Target, a YokU family protein from Bacillaceae: MQCKWCNSVNAFDSLEPAYWELPDGTRAVEMKDVPSIKCPDCDMVYIEEDMIEKIETHLMLINTKNLGATFTFKEFMDQPTLLKKNYFALNENS

Starting nanobody, numbered sequentially along the chain: QVQLVESGGGLVQAGGSLRLSCAVSGRTFSDLTVGWFRQAPGKEREFVATIRVRSGVRLYADSVKGRFTISRDTAKNMVFLQMNSLKIEDTALYYCAVSLDISDIKIGPDYGYDYWGQGTQVTVSS

All structures and binding outcomes here are computer predictions rather than measurements.

## Round 1

What would you expect G to S at position 108 of the binder to do to binding strength, if anything?

Result: Probably weaken it greatly, the prediction says. G108, in CDR3, only grazes target D43 and M44, yet with serine the model cannot place the binder with confidence. This spot may lack room for a side chain, or need a backbone shape that glycine adopts easily. The starting design remains the reference, the best so far.

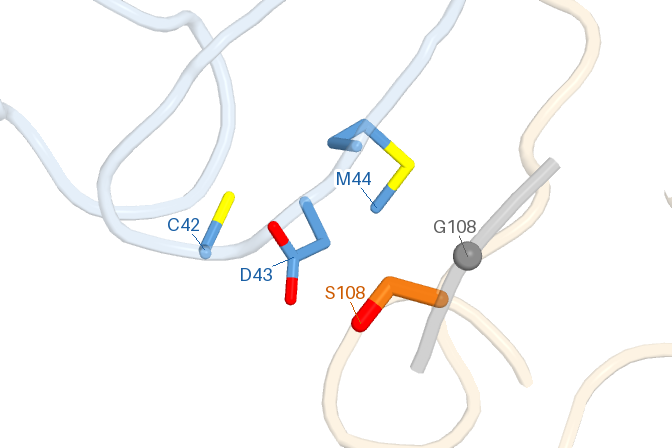
G to S at position 108 near target C42, D43 and M44, with the old residue gray, the new one orange and the target's residues blue. Dashes in these pictures mark polar contacts in a single prediction; a bond that most other predictions lack is treated as absent in the text.

## Round 2

Give a verdict on S to R at position 55 with G to V at position 108: tighter, looser or the same binding?

Result: Much looser, as modelled. S55 in CDR2 rests against target E56 and hydrogen-bonds to it. Arginine could in principle pair with that acid, but no reliable complex emerges. Losing G108 was enough to do this in round 1, so the arginine cannot be judged separately. Neither mutation is kept.

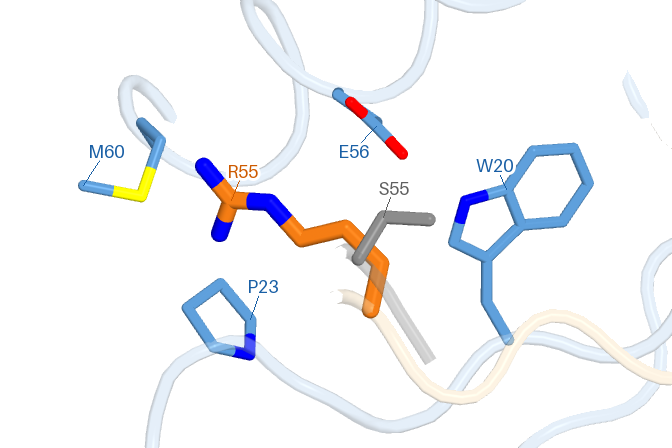
S to R at position 55, with target W20, P23, E56 and M60.

## Round 3

With R to F at position 58, is the binder stronger or weaker than the reference?

Result: Stronger, by prediction. R58 in CDR2 forms a backbone hydrogen bond with target Y19 and a salt bridge with E21. Phenylalanine keeps the backbone bond and trades the salt bridge for packing against target Y19, W20 and A28. Covering this largely nonpolar patch with a ring appears to be worth more than the charge pair. The F58 variant becomes the reference.

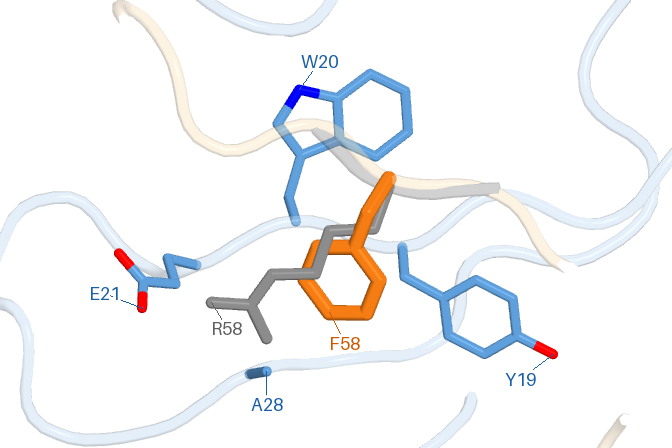
R to F at position 58, with target Y19, W20, E21 and A28.

## Round 4

True or false: I to M at position 105 with P to Y at position 109 would raise affinity.

Result: False; predicted affinity falls steeply. In the reference CDR3, I105 bonds to the backbone of target I47 and nestles against I47 and I52, while P109 lies on target C42 and M44. The variant has no dependable binding pose. Losing isoleucine's branched shape or proline's rigidity could be responsible, and both mutations are dropped.

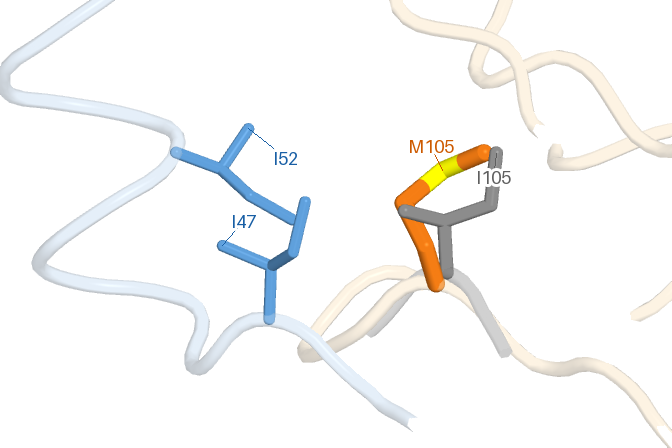
I to M at position 105, with target I47 and I52.

## Round 5

How would you expect Y to K at position 111 to affect binding, if at all?

Result: Probably very little, going by the model. Y111 in CDR3 touches target C42 and M44. Lysine reaches both and also W5, presumably using the hydrocarbon part of its side chain. An aromatic ring seems unnecessary here, but with no clear gain the reference keeps Y111.

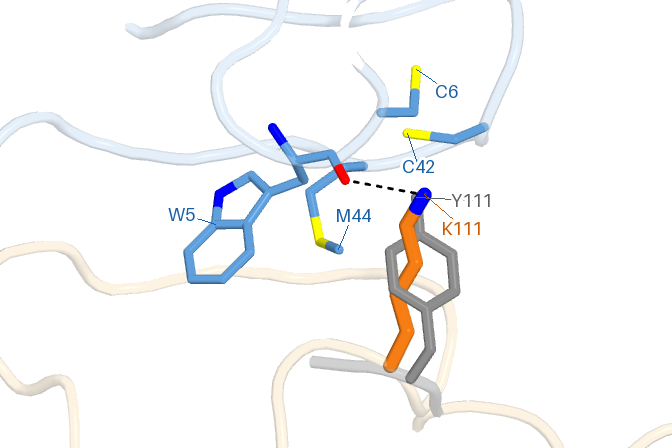
Y to K at position 111, with target W5, C6, C42 and M44.

## Round 6

Tighter, looser or the same: what is your verdict on V to T at position 57?

Result: Looser, in the prediction. V57 in CDR2 leans on target W20. Threonine, similar in shape, keeps that contact and adds a hydrogen bond to W20. Elsewhere, binder S55 gains packing with target E56, and binder Y111 exchanges target C42 for W5. The new bond may not repay the cost of stripping water from a hydroxyl beside a large nonpolar ring. V57 stays.

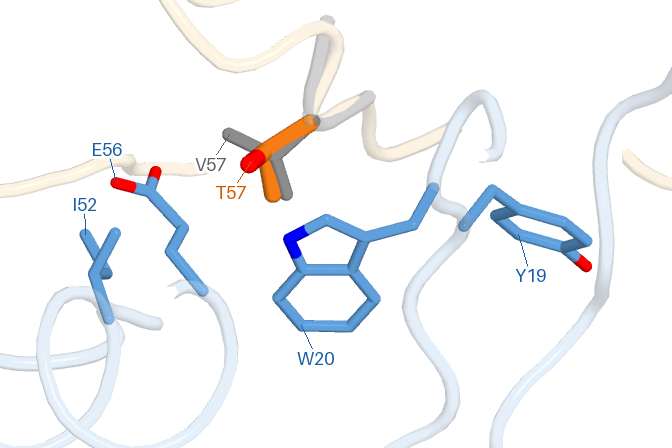
V to T at position 57, with target Y19, W20, I52 and E56.

## Round 7

Which better describes the variant with F to R at position 58 and Y to K at position 111: a stronger binder than the reference, or a weaker one?

Result: A far weaker one, as computed. R58 recovers the salt bridge to target E21 but gives up the packing on Y19, W20 and A28. K111 now finds no lasting partner, although binder L59 picks up target I47. Reversing round 3 plausibly explains part of the drop, and the lysine may be less harmless in this setting than it was alone. The reference is unchanged.

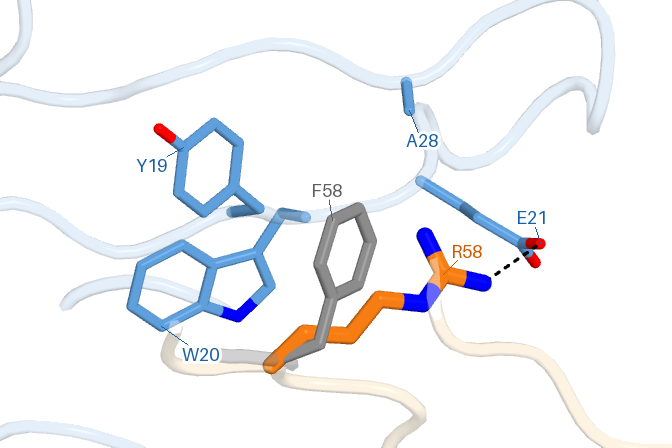
F to R at position 58, with target Y19, W20, E21 and A28.

## Round 8

True or false: S to G at position 103 would boost affinity for the target.

Result: True, modelled affinity goes up. S103 in CDR3 hydrogen-bonds to target K4 and meets E49 through both packing and a backbone bond. Glycine loses these and merely brushes E49 and I52, while binder Y111 gains contact with target W5. The local contacts do not explain the improvement; perhaps a more flexible backbone lets the loop settle better. The reference now carries F58 and G103.

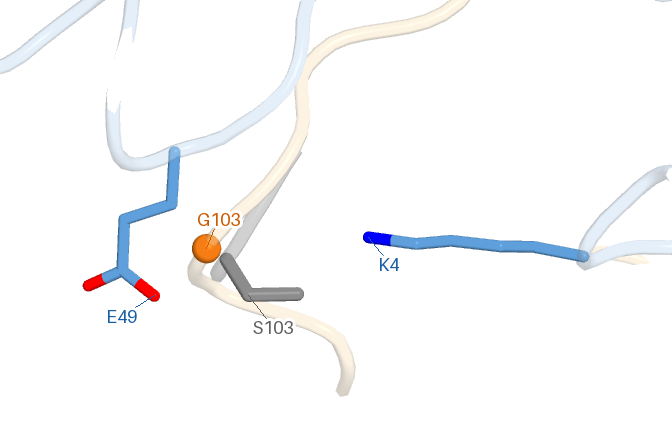
S to G at position 103, with target K4 and E49.

## Round 9

What do you expect from V to L at position 57 together with G to K at position 103?

Result: Probably no real change in predicted binding. L57 extends from target W20 to I52, K103 lies against target E49 without forming a salt bridge, and binder R52 also reaches target I52. The mutations could each be neutral or could offset one another. Neither is carried forward.

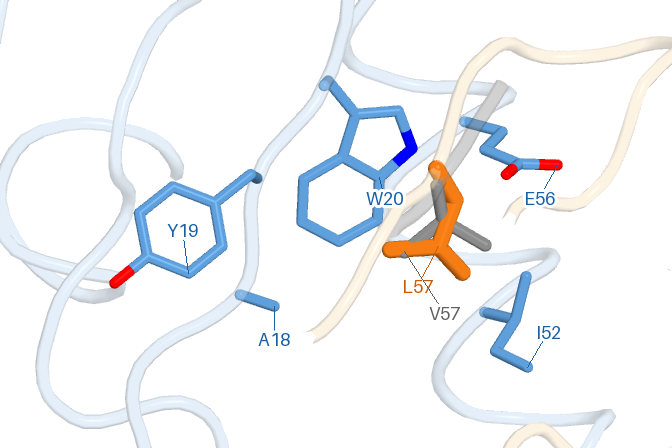
V to L at position 57, with target A18, Y19, W20, I52 and E56.

## Round 10

Give a verdict on F to I at position 58: tighter, looser or the same?

Result: Looser, according to the model. Isoleucine retains the backbone bond and the packing with target Y19 but no longer reaches W20 or A28. Being hydrophobic is apparently not enough, and this patch seems to reward the length and flat face of a ring. F58 stays.

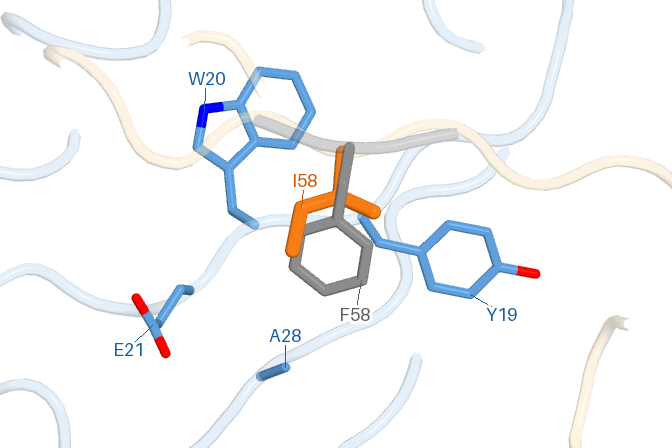
F to I at position 58, with target Y19, W20, E21 and A28.

## Round 11

Do F to I at position 58 and G to V at position 112 make a stronger binder than the reference, or a weaker one?

Result: A much weaker one is predicted. I58 again misses target W20 and A28. In CDR3, G112 skims target W5, and valine adds only a faint touch on M44, while neighboring binder Y111 loses its hold on both. The drop exceeds that for I58 alone, suggesting that valine disturbs this part of the loop. Both mutations are discarded.

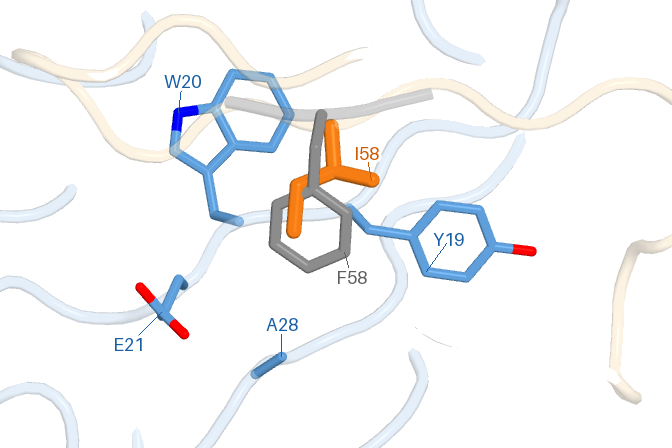
F to I at position 58, with target Y19, W20, E21 and A28.

## Round 12

True or false: V to W at position 57 with L to D at position 59 would increase affinity.

Result: False; computed affinity drops sharply. In the reference, these CDR2 residues make nonpolar contacts, V57 with target W20 and L59 with target A18. The variant yields no trustworthy arrangement of the two chains. Tryptophan may be too bulky, or aspartate may put a charge on a surface that cannot accommodate it. The reference stands.

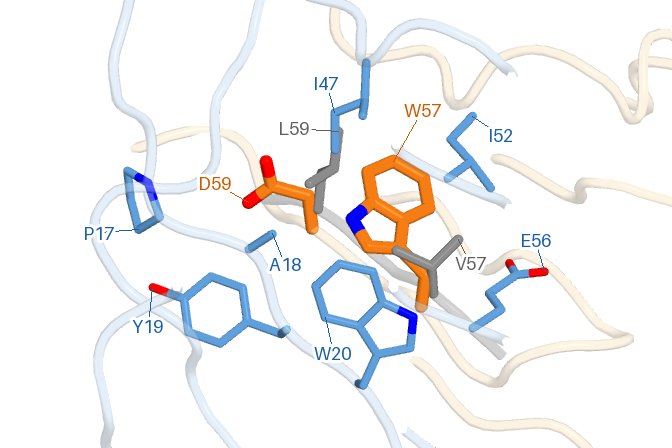
V to W at position 57 and L to D at position 59, with target P17, A18, Y19, W20, I47, I52 and E56.

## Round 13

What would you expect F to R at position 58, on its own, to do to binding?

Result: Probably weaken it, by the model's estimate. Arginine keeps its backbone bond and packing with target Y19 and forms the E21 salt bridge, but leaves W20 and A28. Binder G56 also loses its backbone bond to target E21. As in round 3, the ring seems more valuable than the charge, now with G103 present. F58 is retained.

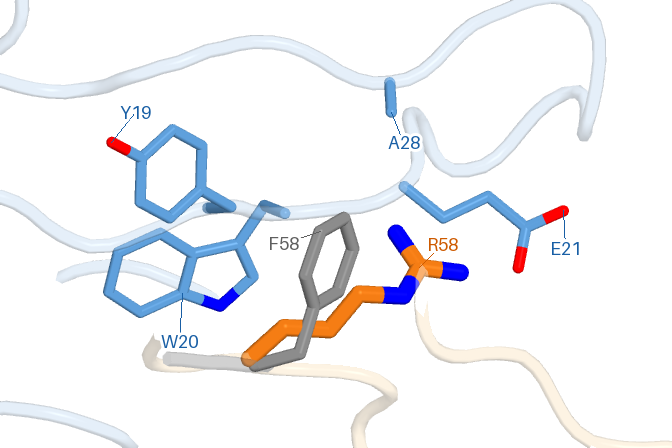
F to R at position 58, with target Y19, W20, E21 and A28.

## Round 14

What is your verdict on G to R at position 103 with I to Y at position 107: tighter, looser or the same?

Result: Looser, as predicted. Where glycine made only a glancing contact, R103 packs against target E49 and bonds to its backbone. In CDR3, Y107 keeps isoleucine's backbone bond to target V45 and adds packing there. These added contacts do not explain the loss, and neither mutation can be singled out. The reference stays as it is.

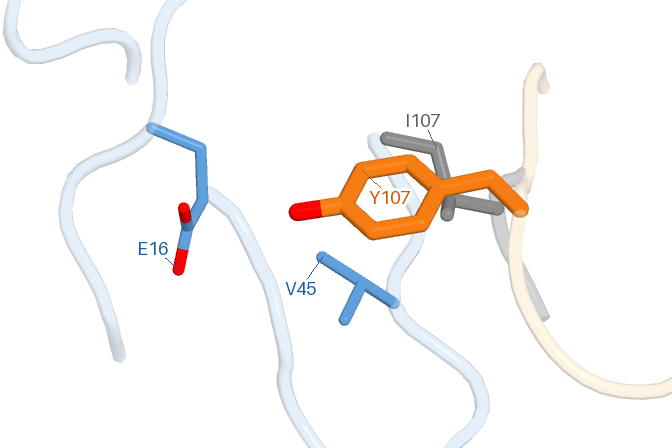
I to Y at position 107, with target E16 and V45.

## Round 15

Is the variant with I to F at position 105 a stronger or a weaker binder than the reference?

Result: Far weaker, in the model. Phenylalanine keeps the backbone bond to target I47 and the packing with I47 and I52. Binder R52, I107 and P109 gain contacts with target I52, V45 and D43 respectively, while binder Y111 loses target W5. These shifts do not readily account for so large a drop, though they hint that the ring fits poorly and displaces the loop. I105 stays.

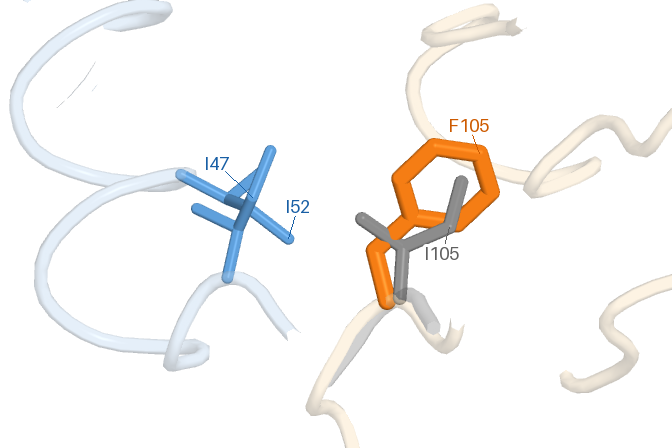
I to F at position 105, with target I47 and I52.

## Round 16

True or false: K to R at position 106 with I to M at position 107 would boost affinity.

Result: True, predicted affinity rises. R106 in CDR3 touches the same target residues as lysine, W5, M44 and Y46, and its flat guanidinium group may suit the aromatic rings better. M107 preserves the backbone bond to target V45 and adds packing against it. Tyrosine added that contact too, in a pair that fared worse, so the contact is no guarantee of a gain. Neither mutation can take sole credit, and both enter the reference.

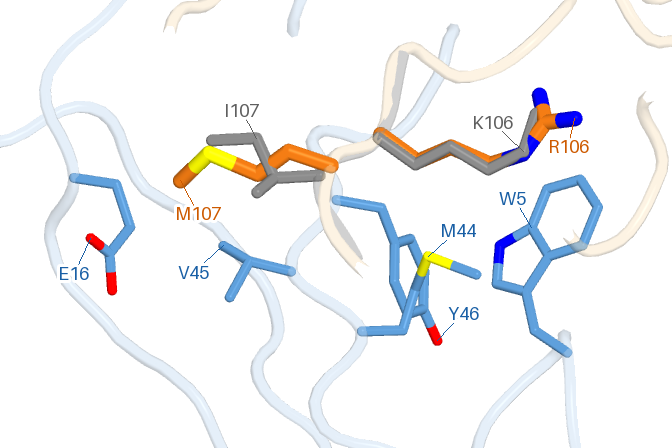
K to R at position 106 and I to M at position 107, with target W5, E16, M44, V45 and Y46.

## The best design

The best design carries R to F at position 58, S to G at position 103, K to R at position 106 and I to M at position 107. It is predicted to bind far better than the start, with a confidently modelled interface.

Final sequence: QVQLVESGGGLVQAGGSLRLSCAVSGRTFSDLTVGWFRQAPGKEREFVATIRVRSGVFLYADSVKGRFTISRDTAKNMVFLQMNSLKIEDTALYYCAVSLDIGDIRMGPDYGYDYWGQGTQVTVSS

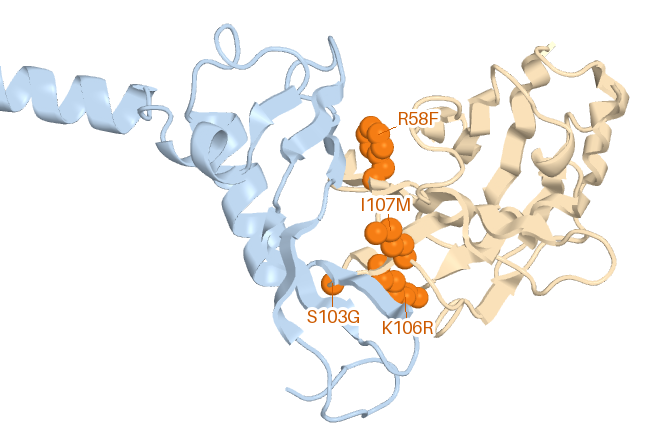
The whole final complex, with the target pale blue, the binder pale orange and the side chains that differ from the start as orange spheres.

## What the target wants

The predictions favor a binder that pairs its backbone with two target strands. In CDR2, G56 and F58 bond to target E21 and Y19; in CDR3, I105 and M107 bond to target I47 and V45.

Along the first strand, they favor an aromatic ring at binder position 58, covering target Y19, W20 and A28, over arginine or isoleucine. Position 57 seems to suit a modest nonpolar side chain against target W20.

Along the second, they favor isoleucine at binder position 105 against target I47 and I52, the R106 and M107 pair, and glycine at 103 and 108. Binder P109 and Y111 cover target C42 and M44, with lysine at 111 tolerated when introduced alone. Salt bridges from binder R52, R72 and D104 to target E49, E21 and K4 are also present, though no round tests them.

The predictions argue against threonine at 57, phenylalanine at 105, replacing G108 and, less certainly, valine at 112. An extra hydrogen bond or salt bridge is a poor guide on this target, where nonpolar fit and loop shape appear to matter more.